Target, a bacterial 6-phosphogluconate dehydrogenase NADP-binding domain-containing protein: MRIGMVGLGKMGLNMARRLLRGRHKLVGYNRTRAAVKEAERAGAIGARSLKDLVQKLPTPRVIWLMLPAGGPTADTINELKGLLKKGDTIVDGASK

Starting design, a 90-residue minibinder: MREIDLSKPDDESIKQLEELLKELKKRSNNPDIHNFFKVMLLKVMLRRLIESKGKGVKDVIKKFEKLLKEVPPSKTKDIKKKYKKFKKEQ

This is the structural model for those sequences.
């Protein structure tokens, strides 16, 4: 099983490291390349874009958002709506 | 597509997380994945309890205490501390 994470700031990376202690794979995306590389060093699969992240996830997809609330989260959800299918799940963790 | 907003600790968000957790258990036997989502559900439930000031949440309390027993104590220390405080303030 593989889940996606969008938003690899301090909180997102900490959550990614917790998940990667198991055998399950995480696909991580962030606007900055450096954050994606840091997640890759922790054992994640890096994504180059939201489309690439979706393509690397098995269906039904689970995508965890760890972005600033408001515009960044809303824009990401809108883009994902164009890429995702019925049965896929977005979990918005912005307040966490 | 299902969207779960963890900033809204309402009954719908709890229901959606419960449904997601059931689906994940069918797809994977990895306890790290299960415990990760169980902790998130516990946090949403706890926020629901605190924001309600204990009113109208008997079913949430029952679910919360049951779920709390399923997660290793090491992963719920902060959650238990906050729950204890909530109970004292009732």
């Amino acid at each position: 099983m593989r889940i996606g994470m969008v938003g690899l700031g301090k909180m997102g990376l900490n959550m990614a490291r917790r998940l990667l202690r198991g055998r399950h794979k995480l696909v991580g995306y962030n606007r900055t390349r450096a954050a994606v590389k840091e997640a890759e060093r922790a054992g994640a699969i890096g994504a180059r874009s939201l489309k690439d992240l979706v393509q690397k996830l098995p269906t039904p997809r689970v995508i965890w958002l760890m972005l600033p609330a408001g515009g960044p989260t809303a824009d990401t959800i809108n883009e994902l709506k164009g890429l995702l299918k019925k049965g896929d799940t977005i979990v918005d963790g912005a307040s966490k | 597509m299902r969207e779960i907003d963890l900033s809204k600790p309402d009954d719908e968000s709890i229901k959606q997380l419960e449904e997601l957790l059931k689906e994940l258990k069918k797809r994977s036997n990895n306890p790290d994945i299960h415990n990760f989502f169980k902790v998130m559900l516990l946090k949403v439930m706890l926020r629901r309890l605190i924001e309600s000031k204990g009113k109208g949440v008997k079913d949430v309390i029952k679910k919360f205490e049951k779920l709390l027993k399923e997660v290793p104590p090491s992963k719920t220390k902060d959650i238990k501390k906050k729950y204890k405080k909530f109970k004292k303030e009732q």

The site combines a strand edge with a largely hydrophobic face. Binder R2, I4 and L6 form backbone hydrogen bonds with target D88, I90 and D92. The binder's first helix lies against target M1 and P60, while its second covers target I3, M15, L19 and W64.

All structures and binding effects here, however plausible, are predictions rather than measurements. Each variant is built on the running best, initially the starting design, and compared with it.

## Variant 1: R2->K/L20->A

With R2->K/L20->A, the design is predicted to bind much more weakly. Binder R2 packs against and hydrogen-bonds to target T89, while L20, in the binder's first helix, grazes target V62, T89 and V91. The variant cannot be placed reliably on the target. Losing the guanidinium group or the leucine's bulk could matter, but their effects cannot be separated.

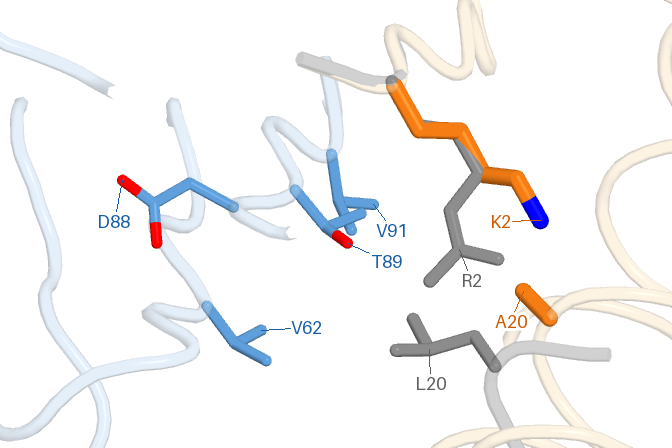
R2->K/L20->A beside target V62, D88, T89 and V91, with old side chains gray, new ones orange and target residues blue. In every panel, a dashed line is a polar contact in that particular model; the description keeps to bonds found in a majority of the models.

## Variant 2: M1->R

The M1->R variant is predicted to bind more weakly. The binder's N-terminal methionine rests against target K81, L84, D88 and I90. Arginine loses the I90 contact and brings a positive charge close to K81, so repulsion is a likely cost.

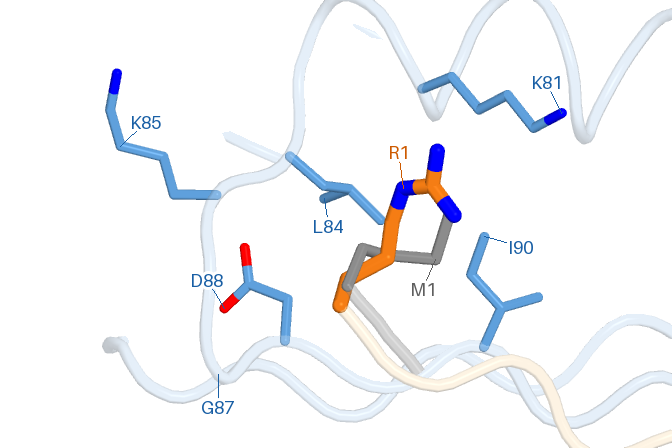
M1->R among target K81, L84, D88 and I90.

## Variant 3: R27->F/F36->V

R27->F/F36->V gives a design predicted to bind far more weakly. In the binder's first helix, R27 touches target M1 and P60 and hydrogen-bonds to the P60 backbone. In the second, F36 covers target M15, L19 and W64. No dependable model of the complex emerges, though phenylalanine cannot donate arginine's hydrogen bond, and valine has less reach than an aromatic ring.

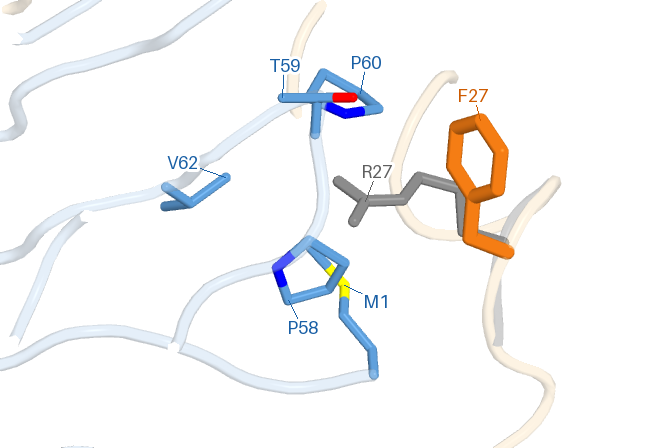
R27->F near target M1, P60 and V62.

## Variant 4: R27->E/F36->G

The R27->E/F36->G variant is also predicted to bind much more weakly, and its placement is uncertain. Glutamate reverses the charge beside target P60, while glycine removes the ring over target W64 and may loosen the binder's helix. Either mutation could be responsible.

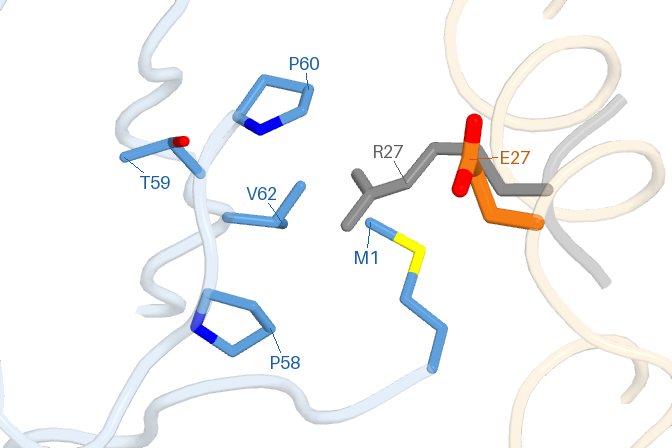
R27->E near target M1, T59 and P60.

## Variant 5: E3->Y

With E3->Y, the binder is predicted to bind more tightly, and this becomes the running best. Glutamate at this strand position touches only target I77. Tyrosine keeps that contact, extends to target I90 and D92, and hydrogen-bonds to D92. The ring plausibly suits the isoleucines, while the hydroxyl offers the aspartate a donor.

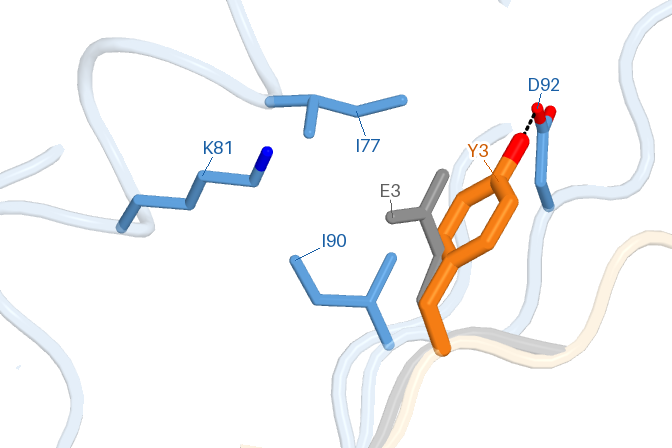
E3->Y beside target I77, K81, I90 and D92.

## Variant 6: I4->Y/S28->V

The double mutant I4->Y/S28->V is predicted to bind far more weakly. Binder I4 sits in the paired strand against target T89 and V91, and binder S28, in a loop, touches target M1. Tyrosine may be too bulky, or valine may strain the loop, but there is no trustworthy complex to judge from.

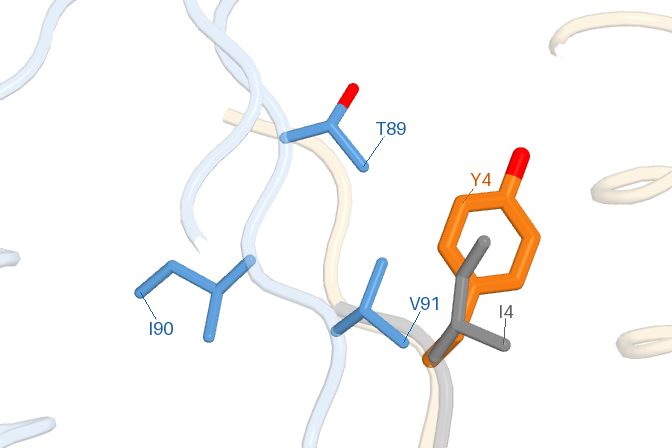
I4->Y against target T89, I90 and V91.

## Variant 7: R2->S/Y3->W

After R2->S/Y3->W, the design is predicted to bind much more weakly. Serine preserves the backbone pairing but loses the packing and hydrogen bond with target T89. Tryptophan still covers target I77 and I90 but no longer engages D92. Strand pairing alone thus appears insufficient, though each mutation's share of the loss is unknown.

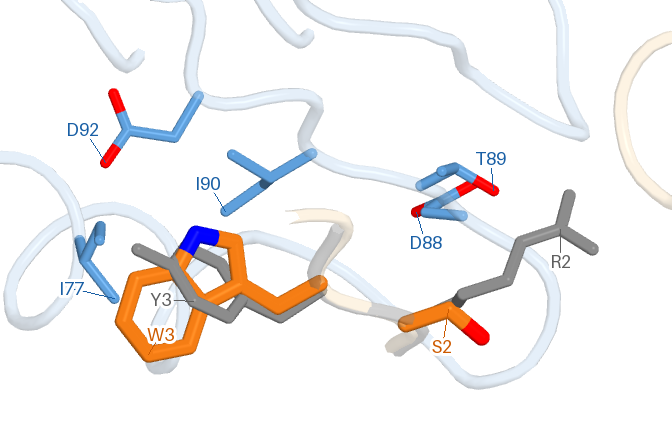
R2->S/Y3->W with target I77, D88, T89, I90 and D92.

## Variant 8: S13->T/D32->E

S13->T/D32->E yields a binder predicted to bind more tightly, and both mutations join Y3 in the running best. Position 13, in the binder's first helix, has no lasting target contact before or after. In the second helix, D32 only brushes target L19 and R21, whereas the longer glutamate settles against the positively charged R21. That is the more visible explanation, but an indirect contribution from threonine remains possible.

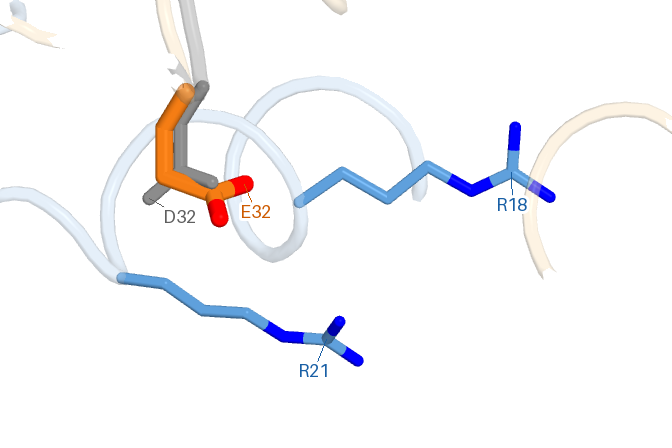
D32->E near target R18 and R21.

## Variant 9: D5->Y

The D5->Y variant is predicted to bind more weakly. D5, on the binder's strand, lies near the similarly charged target D92, and tyrosine replaces that pairing with packing. However, binder Y3 loses its own packing and hydrogen bond with D92. Disturbing this neighbor may cost more than removing the repulsion gains.

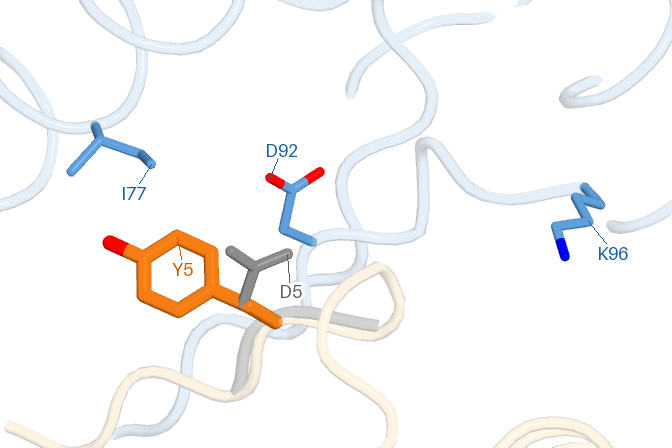
D5->Y with target I77, D92 and K96.

## Variant 10: F36->Y

Carrying F36->Y, the design is predicted to bind more weakly. The ring stays on target M15 and W64 but leaves L19, and binder F37 loses touch with target I3. New hydrogen bonds from binder N30 to target G22 and H24 do not make up the difference. The hydroxyl probably fits this nonpolar patch poorly.

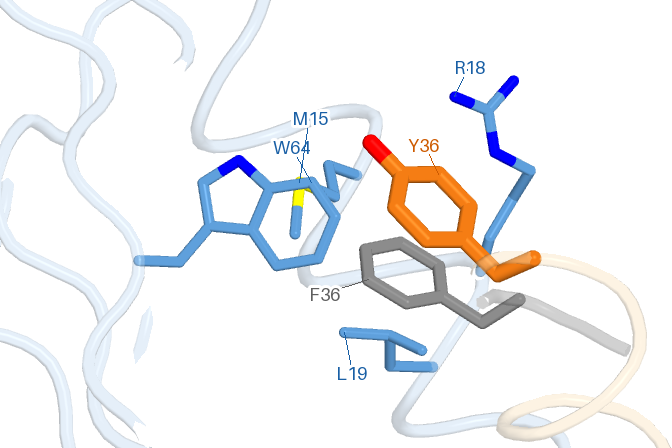
F36->Y among target M15, R18, L19 and W64.

## Variant 11: R27->Y

R27->Y produces a variant predicted to bind more weakly. Tyrosine still lies against target P60 but gives up the hydrogen bond to its backbone and the contact with target M1. Arginine's flexible chain and terminal donors seem better suited to doing both jobs.

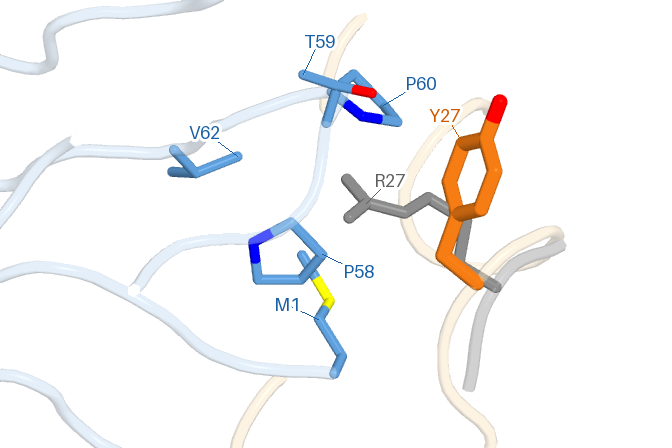
R27->Y near target M1, P58 and P60.

## Variant 12: I4->M/K75->W

With I4->M/K75->W, the binder is predicted to bind more weakly. Methionine retains the strand pairing and the contacts with target T89 and V91. In the binder's fourth helix, tryptophan removes a positive charge near target R21 and leans on target R18. These contacts do not explain the decline, although losing isoleucine's preference for strands could contribute.

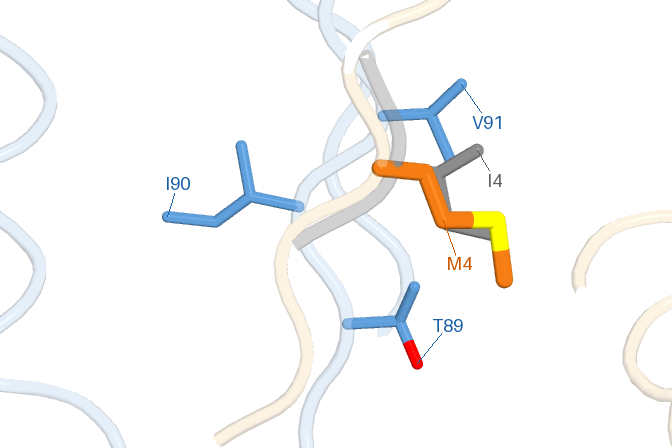
I4->M against target T89, I90 and V91.

## Variant 13: M40->I

The M40->I variant is predicted to bind about as tightly as the running best, which stays unchanged. Both side chains reach target W64 from the binder's second helix, consistent with a neutral exchange of similarly sized hydrophobic residues.

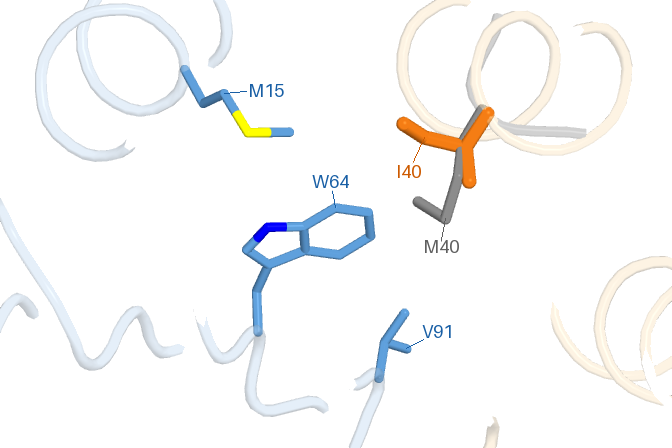
M40->I near target M15, W64 and V91.

## Variant 14: M40->A

M40->A gives a design predicted to bind more tightly, and it becomes the running best. Alanine still touches target W64, and binder M1 picks up a contact with target D88. Since isoleucine brings no gain, a smaller, helix-favoring residue may let the helix sit more comfortably against the tryptophan.

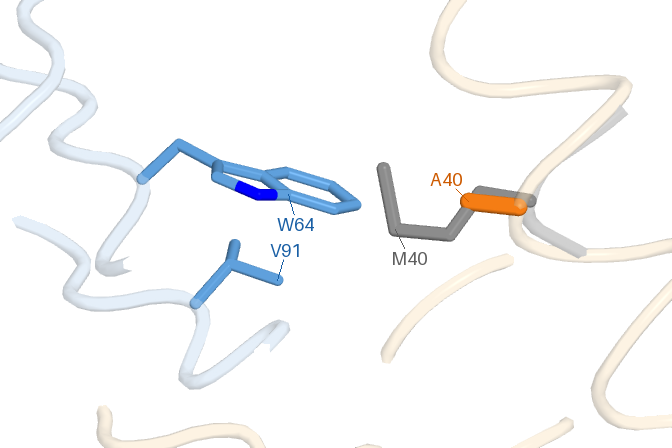
M40->A beside target W64 and V91.

## Variant 15: F36->Y

When F36->Y is made alongside binder A40, the variant is again predicted to bind more weakly. The contact with target L19 disappears once more, as does a salt bridge that the running best forms between binder E32 and target R21. The recurring loss at L19 suggests that this patch prefers phenylalanine.

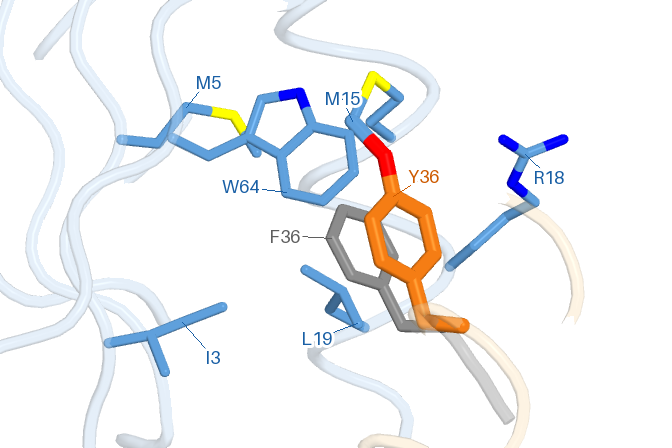
F36->Y with target I3, M5, M15, L19 and W64.

## Variant 16: K75->Q

K75->Q leaves predicted binding essentially unchanged and is not kept. The binder's lysine only skims target R18, and glutamine makes no persistent contact, suggesting a peripheral position.

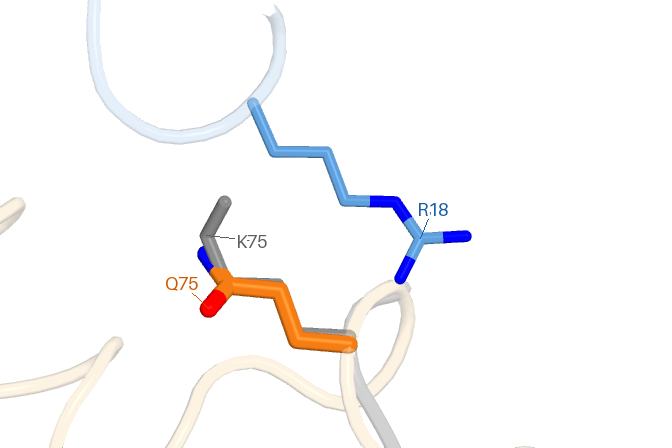
K75->Q near target R18.

## Variant 17: M1->S/K75->N

The M1->S/K75->N variant is predicted to bind about as tightly as the running best and does not replace it. Serine keeps target L84 and D88 but loses K81 and I90, asparagine has no stable target contact, and binder E32 loses its salt bridge. This tolerance suggests that arginine's cost at binder position 1 comes more from its charge than from lost packing.

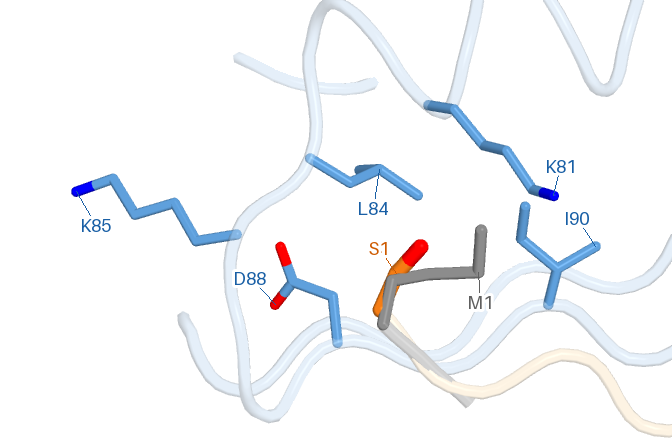
M1->S among target K81, L84, D88 and I90.

## The design and its target

The overall best carries E3->Y/S13->T/D32->E/M40->A. It has a confidently modelled interface and is predicted to bind much more tightly than the starting design.

Final sequence: MRYIDLSKPDDETIKQLEELLKELKKRSNNPEIHNFFKVALLKVMLRRLIESKGKGVKDVIKKFEKLLKEVPPSKTKDIKKKYKKFKKEQ

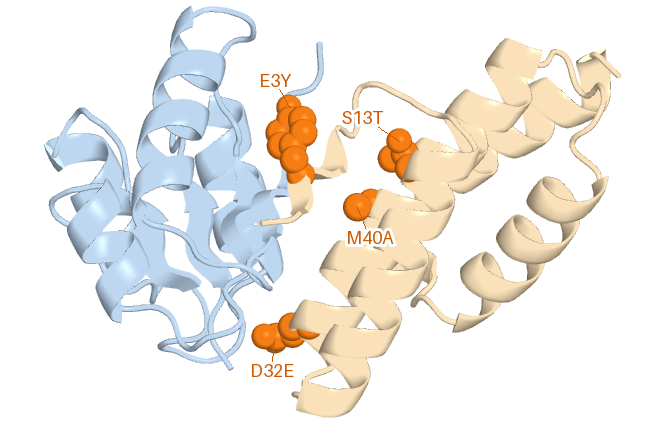
The final complex, with the target pale blue, the binder pale orange and side chains that differ from the start as orange spheres.

The predictions favor a binder strand paired with target D88 through D92 and supported by its side chains. These are arginine at binder position 2 for target T89, tyrosine at 3 to cover target I77 and I90 and hydrogen-bond to D92, and isoleucine at 4 against target T89 and V91.

On the binder's helices, they favor arginine at 27 for the target P60 backbone, phenylalanine at 36 for target M15, L19 and W64, and a small alanine at 40 beside W64. Glutamate at 32 complements target R21, although its benefit, like the preferences at binder positions 2 and 4, is inferred from paired mutations.

Binder changes that the predictions disfavor include arginine at 1 beside target K81, tyrosine at 5 where it disturbs binder Y3, an aromatic ring at 27, and a hydroxyl on the ring at 36.